# Mutations in a minibinder directed at the kinase Etk

The surface covered by this binder, on the cryptic autophosphorylating protein tyrosine kinase Etk, consisted of a β-strand and the loops and short helical stretches around it. An 82-residue minibinder was varied against this surface in steps, each compared with the baseline, meaning the best design up to that point. All structures and outcomes were computed, so every verdict rests on a predicted interface and none on an assay.

Target sequence: MGKIIALHSYKGGTGKTLLSVNLAATYVRRGKNICLLDLDFRAPSLHAVFKTNDAEYWLNDYLNGVCEIDKVLTDVAEKHGRSGRFLVGLANPATEAIREMSAKDRKWEMRALGRLLSLKTALLNNMHLDSVIFDTSPGLQYSSINAIVSADIILVVTSLDISDIQEPEG

Starting binder: SDDDENILIEEFYDEDGDLVMTAIINFKTGDVDVKFSYPPAPEIKVTLIIKDADGNVLRKVPATIFNLGNGEVVVLKRKVDQ

Co-folded model of the target and the binder:
């Protein structure tokens, strides 16, 4: 049974996106069919990693109800005989799109949660993917909460900094 | 305090019962304060205890902490509802 994995972080500036890409790529090299979705609509990053800035449809469009998920996905796998599919869905990096997503209200976010929950059936069952990875926004915004609620496994990335280590002598 | 109803406390205990990590999460402001009792080993199985601001235990969740050795720590949580 395929799984939805959410990569999340408490704060920005961690290696969360690089980790999500490396995790997906590792599975693909092992012959697995993986979908990686950029759900950080306030700071999209996967478009730069995969250099696919001219997508016809964005995850924004899927969550707004403009299209179904199949229109968003691009297979970015290197062409090797044993590699699986590497499907990527991008968040729109245009400034206006970022502003639009940042302004969404609670009612919109509840509808978006419904569309995220539908991805389990669409991607795992209907498209026969082995796993779906959500690269979430940092912190506790509605979009990151929605991604976490819809996932089976949550990987939280945080930094180990000397300032974060609690001294026993107060 | 006035903001107690918006606070979650995540405490991570190793198998010996020692606190490894705490995350204090404020849903109203979005602030998260993360503290480690010590730099964790490369892989530690822990119990995550989720508390409200009054210290009431809301949920216990099995988790694993991975110290990647590059300044990053990954916490793997499995969803336990269902």
């Amino acid at each position: 049974m395929g799984k939805i994995i959410a990569l999340h972080s408490y704060k920005g500036g961690t290696g969360k996106t690089l980790l999500s890409v490396n995790l997906a790529a590792t599975y693909v090299r092992r012959g697995k069919n993986i979908c990686l979705l950029d759900l950080d609509f306030r700071a999209p990053s996967l478009h730069a990693v995969f250099k696919t800035n001219d997508a016809e449809y964005w995850l924004n469009d899927y969550l707004n109800g403009v299209c179904e998920i199949d229109k968003v996905l691009t297979d970015v796998a290197e062409k090797h005989g044993r590699s699986g599919r590497f499907l990527v869905g991008l968040a729109n990096p245009a400034t206006e799109a970022i502003r639009e997503m940042s302004a969404k209200d609670r009612k919109w976010e509840m509808r978006a949660l419904g569309r995220l929950l539908s991805l389990k059936t669409a991607l795992l069952n209907n498209m026969h993917l082995d796993s779906v990875i959500f690269d979430t926004s940092p912190g506790l915004q509605y979009s990151s909460i929605n991604a976490i609620v819809s996932a089976d496994i949550i990987l939280v990335v945080t930094s180990l900094d000397i300032s974060d280590i609690q001294e026993p002598e107060g | 305090s006035d903001d107690d109803e918006n606070i979650l406390i995540e405490e991570f205990y190793d198998e010996d019962g020692d606190l490894v990590m705490t995350a204090i999460i404020n849903f109203k402001t979005g602030d998260v304060d993360v503290k480690f009792s010590y730099p964790p080993a490369p892989e530690i199985k822990v119990t995550l205890i989720i508390k409200d601001a009054d210290g009431n235990v809301l949920r216990k969740v099995p988790a694993t902490i991975f110290n990647l050795g590059n300044g990053e720590v990954v916490v793997l949580k499995r969803k336990v509802d269902q």

In the starting model, the binder's sixth strand paired with the target strand, forming backbone hydrogen bonds to target I154, V156 and T158. Side chains from the binder's first three strands gathered around target Y10 and L140, while the end of its third strand and the following loop met target L160, D164 and I165.

1. G71Y put an aromatic side chain in the loop before the sixth strand, where glycine had made a backbone hydrogen bond with target L160. The mutation was predicted to weaken affinity greatly. The variant could not be placed reliably on the target. Probably the loop needed the small size or backbone freedom of glycine.

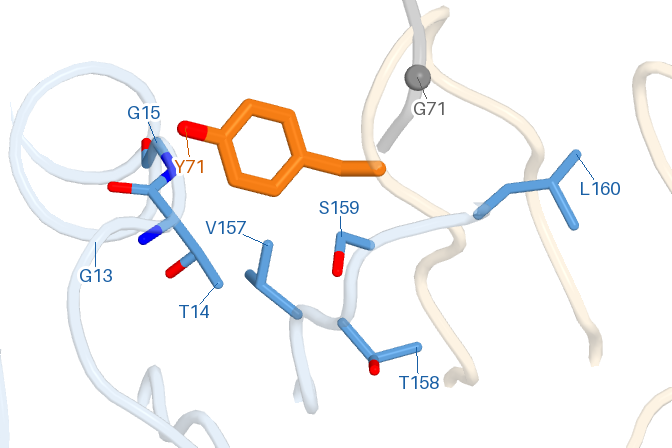
G71Y laid onto the earlier design's pose near target T14, G15 and L160, with the old residue gray, the new one orange and target residues blue. The close-ups each come from a single predicted structure, whose polar contacts are dashed; the text counts only contacts that most of the models share.

2. I25L changed a second-strand residue that rested on target L140, and F36R replaced a third-strand residue that lay against target L160 and shared a backbone hydrogen bond with D164. Far weaker binding was computed for the pair. No dependable complex emerged. A charge in a hydrophobic contact was the likelier cause, although the two effects were not separated.

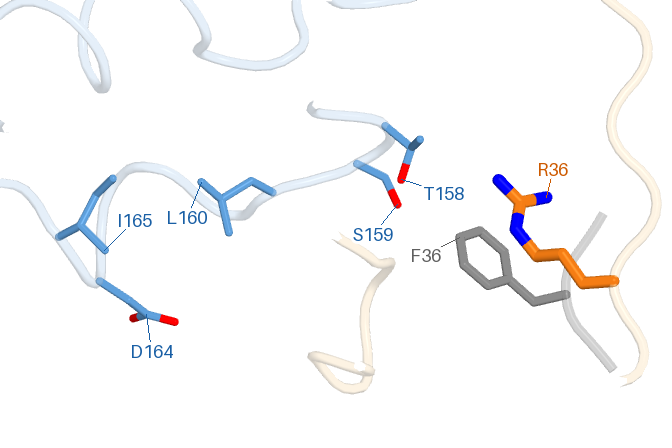
F36R beside target T158, L160, D164 and I165.

3. I25Q exchanged the isoleucine on target L140 for a longer, polar residue. Introduced into the baseline, it produced a predicted gain in binding and was carried forward. Glutamine kept the contact with target L140 and also packed against Y10. Its reach probably let it span both residues, with an amide that could tolerate partial exposure to water.

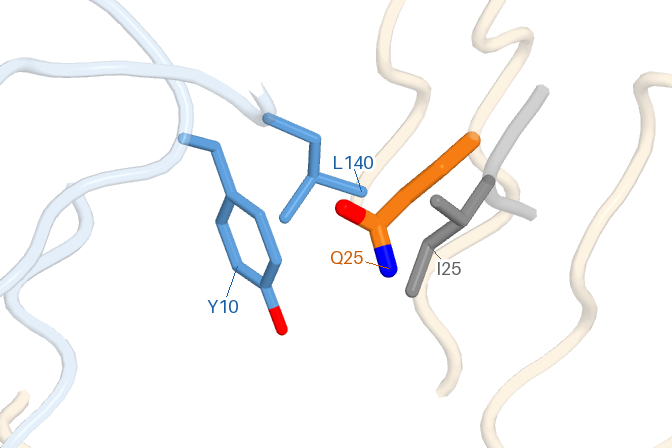
I25Q with target Y10 and L140.

4. N67F placed a ring on the fifth strand, where asparagine had only grazed target L160. Predicted affinity fell sharply, and the mutation was dropped. With no reliable binding mode, contacts could not explain the loss, although the ring may have crowded the neighboring target loop.

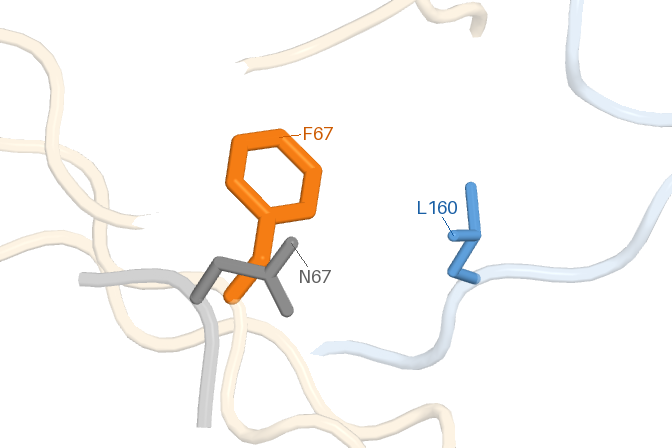
N67F near target L160.

5. Y38M altered a loop residue in slight contact with target I165, and V74I enlarged a sixth-strand residue that sat on target L155. The calculation gave weaker binding, and neither was kept. Binder M38 still only brushed target I165, while I74 reached target L19 as well as L155. The added contact did not account for the loss, which could have come from either mutation.

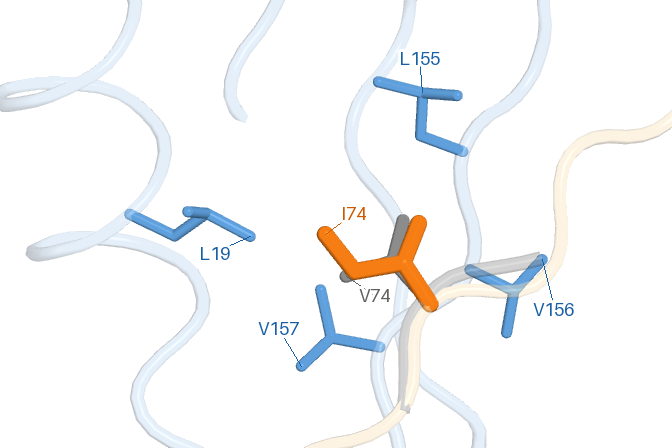
V74I among target L19, L155, V156 and V157.

6. Q25V shortened the residue spanning target Y10 and L140. It came with K79Y, in the loop after the sixth strand, where lysine had hydrogen-bonded to the backbones of target V149 and D152 and leaned on D152. Together they produced a loss in modelled binding. V25 no longer reached target Y10. Y79 kept the bond to target D152 and met I154 but gave up V149, while binder V80 settled against target D152. Either the missing Y10 contact or the missing hydrogen bond could have been responsible.

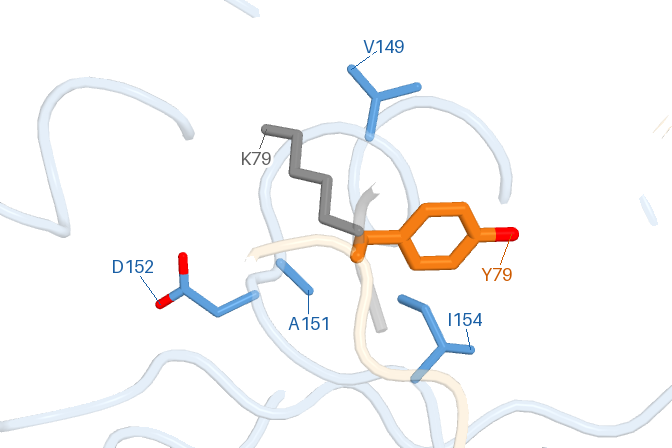
K79Y with target V149, A151, D152 and I154.

7. F27Y added a hydroxyl to a binder loop residue lying on target L140. This left predicted affinity about as it was, and the baseline stood. Tyrosine made the same contact, suggesting that the ring did the work and the hydroxyl was merely tolerated.

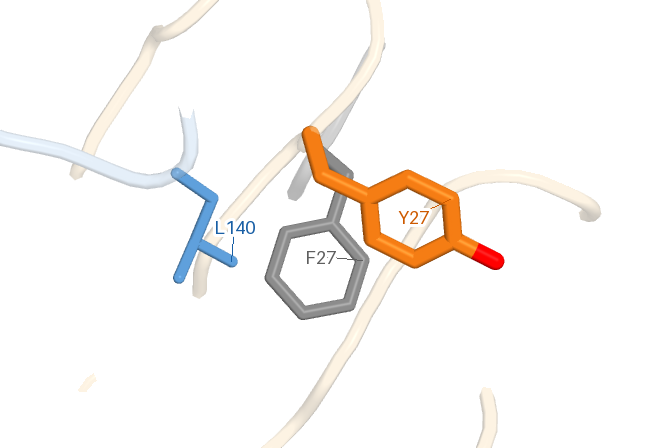
F27Y beside target L140.

8. Q82R changed the binder's C-terminal residue, which had no persistent contact with the target. Computed binding was essentially unaltered, and glutamine was retained. Arginine found no partner either, so the extra charge was probably too remote to matter.

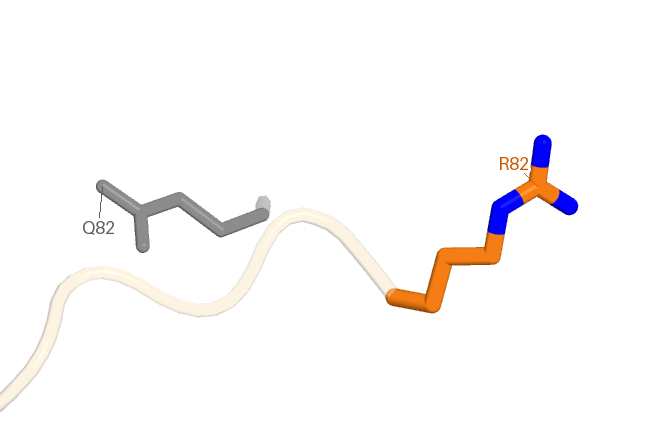
Q82R, with the old binder laid onto the new pose and no target residue near enough to draw.

9. M21Q put an amide on the second strand, where methionine had lightly touched target Y10 and T158. In the baseline, it caused a large predicted loss of binding. The variant had no trustworthy position on the target. Methionine may have supported the hydrophobic packing behind the interface, a role that its slight direct contacts would understate.

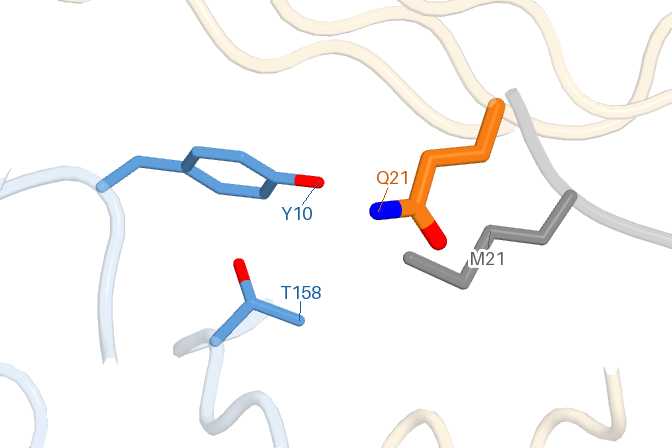
M21Q near target Y10 and T158.

10. V73M and V75M lengthened two residues of the sixth strand. V73 had bonded to the backbone of target T158 and packed against T158 and L160, while V75 had bonded to the backbone of target V156. The pair greatly weakened expected affinity, and the geometry of the complex became uncertain. Losing β-branched side chains, which favor an extended strand, may have loosened the pairing, though neither mutation could be blamed alone.

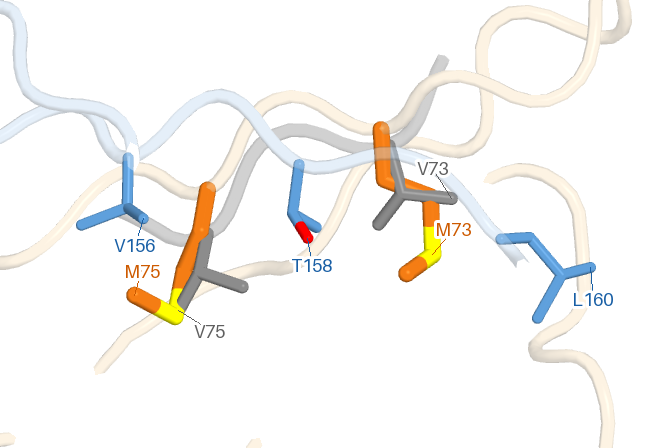
V73M and V75M opposite target V156, T158 and L160.

11. V75I added one carbon to the residue paired with target V156. Tighter binding was computed, and this variant became the baseline. Isoleucine made the same backbone hydrogen bond, so the contacts did not explain the gain. It plausibly filled a little more space while preserving β-branching.

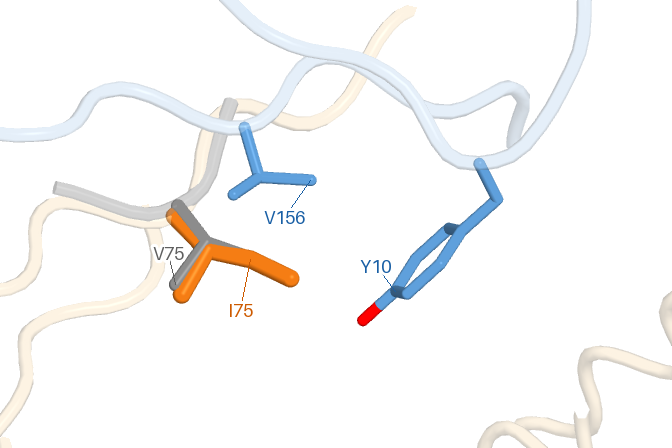
V75I with target Y10 and V156.

12. Y38L replaced the tyrosine that skimmed target I165, and K79F removed the lysine then hydrogen-bonded to the backbones of target V149 and A151. Their introduction lowered predicted binding. L38 grazed target L160, while F79 packed against target I154 and bonded to D152 through its backbone. Binder M21, F36 and L76 gained contacts with target Y10, T158 and I153, respectively, but F36 lost its backbone bonds to target D164 and Q166, and binder P39 left target I165. The new packing apparently did not repay these losses, and the share of each mutation remained unknown.

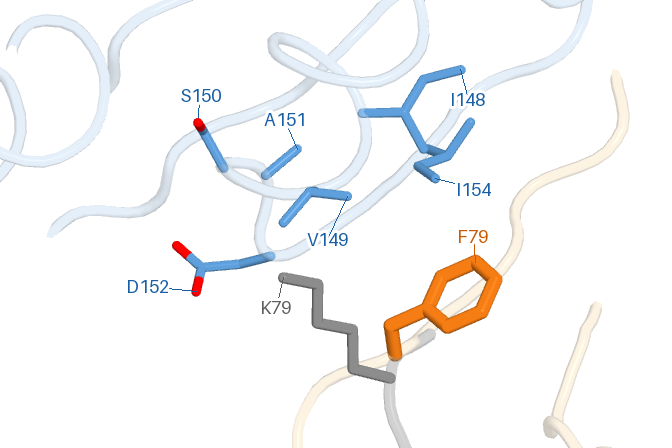
K79F beside target V149, A151, D152 and I154.

13. F36M substituted a flexible chain at the position that covered target L160 and bonded to the backbones of D164 and Q166. The mutation weakened predicted affinity. Methionine still touched target L160, but those bonds disappeared, as did the contact of binder P39 with target I165. A broad, rigid ring probably supported this part of the target better.

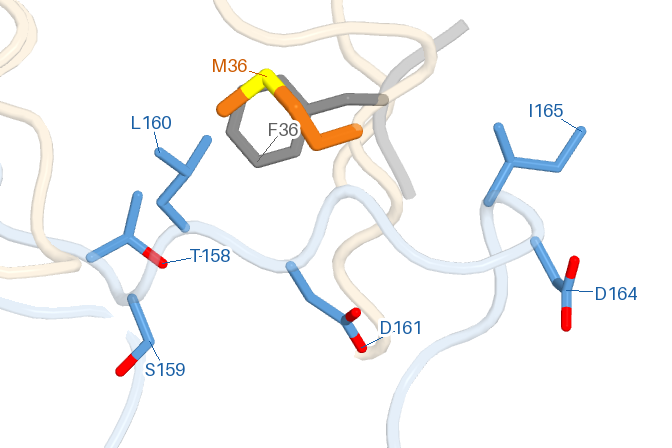
F36M with target T158, L160, D164 and I165.

14. L76A trimmed a sixth-strand side chain that rested on target L155. Binding was computed to be tighter, and the mutation was kept. Alanine only brushed target I154 and L155, and binder K77 shifted its packing from target V156 to I154. The smaller residue may have let the two strands settle together more comfortably.

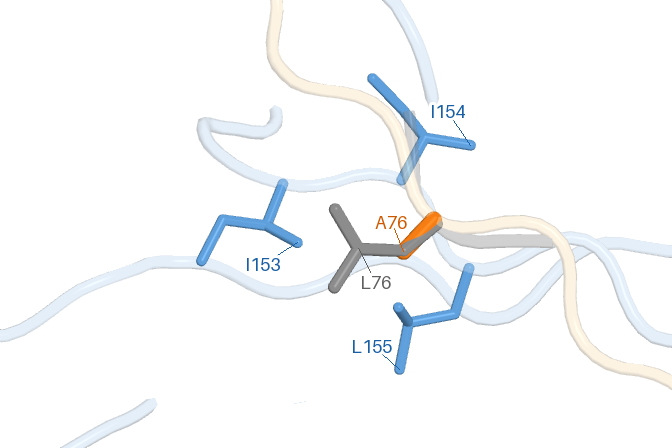
L76A opposite target I153, I154 and L155.

15. P39V replaced a loop proline lying on target I165, and K79N shortened the lysine that engaged target V149 and D152. Added to the baseline, they produced a gain in predicted binding, and both were carried forward. N79 hydrogen-bonded to the backbones of target I148 and A151, kept the backbone bond to D152, and packed against D152 and I154. V39 lightly touched target L160, I162 and I165, while binder F36 gained contact with target I165 and lost its bonds to D164 and Q166. A short amide seemed well suited to the exposed target backbone, but the credit could not be divided.

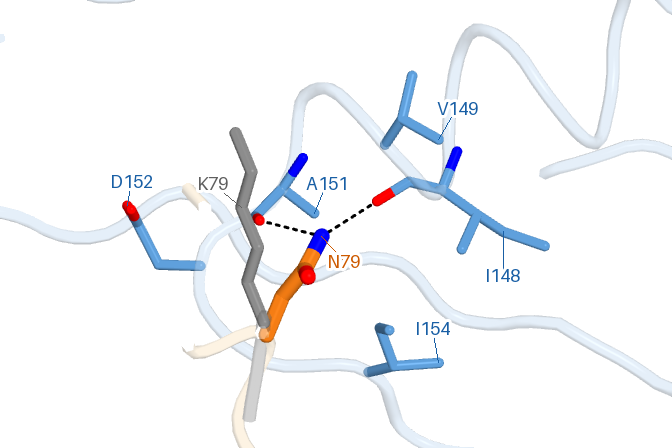
K79N among target I148, V149, A151, D152 and I154.

16. E10S shortened the first-strand glutamate that hydrogen-bonded to target Y10. Predicted affinity dropped steeply, and no credible placement of the binder remained. Serine was probably too short to reach the tyrosine, implying that this bond helped to orient the binder.

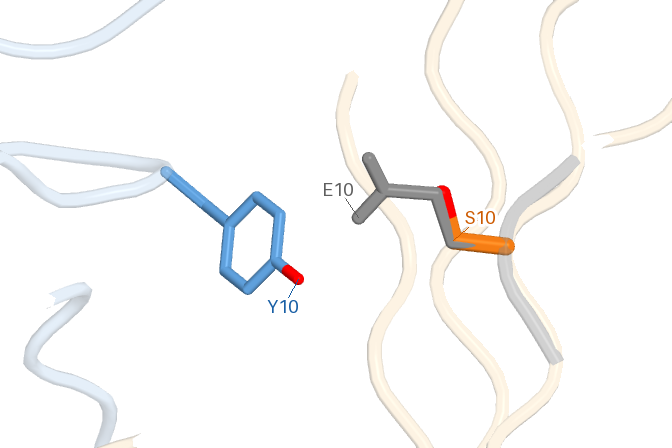
E10S laid onto the earlier design's pose beside target Y10.

17. K35W changed a third-strand residue that by then had no stable target contact, and F36I replaced the ring lying against target T158, L160 and I165. Much weaker binding was computed. W35 found no partner and I36 held only target L160, although binder M21 and V32 gained contacts with target Y10 and K11, respectively. Loss of the ring was a likely cause, consistent with step 13, but tryptophan may have contributed.

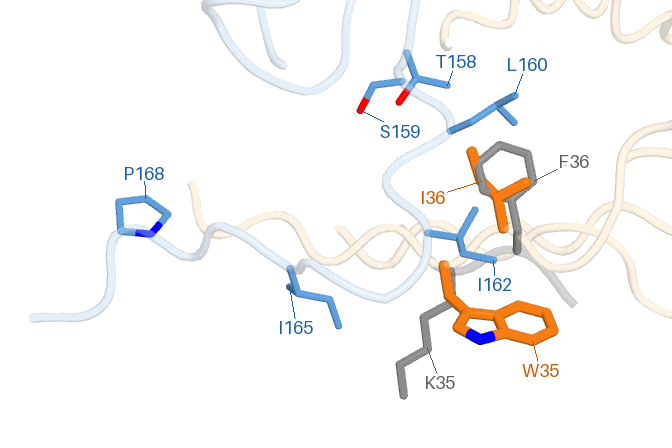
K35W and F36I near target T158, L160, I162 and I165.

18. N6Y altered a residue in the binder's first helix with no lasting target contact, and V39I enlarged the valine that skimmed target L160, I162 and I165. The pair produced no clear net change in predicted binding and was not kept. Y6 remained unengaged, I39 packed against target I165, and binder N79 gained a hydrogen bond to the backbone of target V149. These additions apparently counted for little.

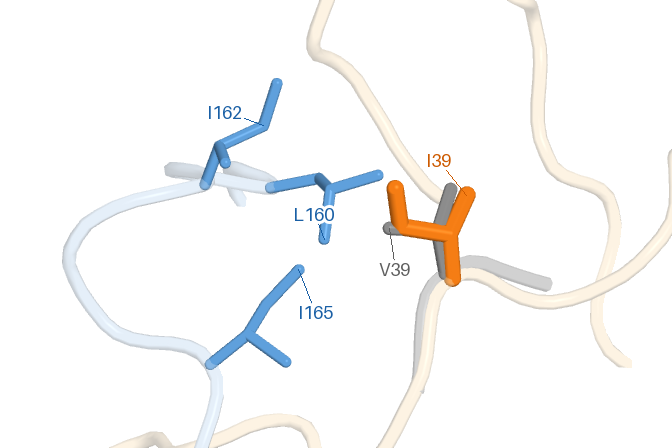
V39I with target L160, I162 and I165.

The best design overall came from step 15 and carried I25Q, P39V, V75I, L76A and K79N. It was predicted to bind far better than the start, and its interface was modelled with confidence.

Final binder: SDDDENILIEEFYDEDGDLVMTAIQNFKTGDVDVKFSYVPAPEIKVTLIIKDADGNVLRKVPATIFNLGNGEVVIAKRNVDQ

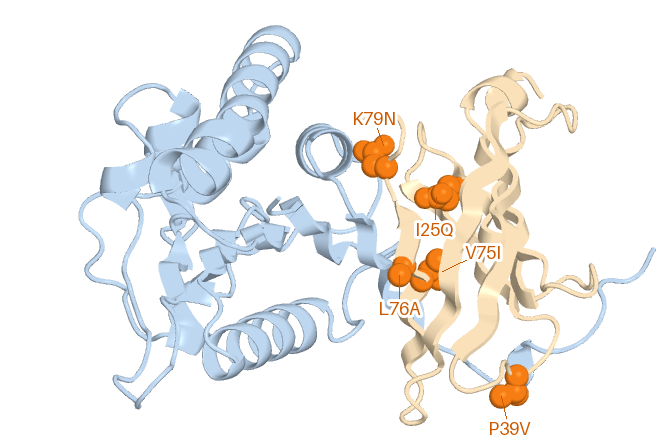
The final complex, with the target pale blue, the binder pale orange and the side chains that differ from the start as orange spheres.

Against this target, the predictions favored a binder strand paired along target I154 to T158, with further backbone bonds to D152 and L160 at its ends. The preferred binder residues there were glycine at 71, β-branched residues at 73 to 75 with isoleucine at 75, and a small side chain at 76. Asparagine at 79, able to hydrogen-bond to the target backbone, was favored in combination with valine at 39.

Two side-chain patches supported the pairing. Target Y10 and L140 were best served by a hydrogen-bonding glutamate at binder position 10 and glutamine at 25, alongside binder A23, V32 and V34 and a ring at 27. Target T158, L160 and I165 were best covered by phenylalanine at 36.

The predictions argued against aromatic bulk at binder positions 67 and 71, serine at 10, an amide in place of methionine at 21, and removal of the ring at 36. Aromatic residues at 79, methionines at 73 and 75, and replacements for Y38 also fared poorly, though only paired mutations tested them.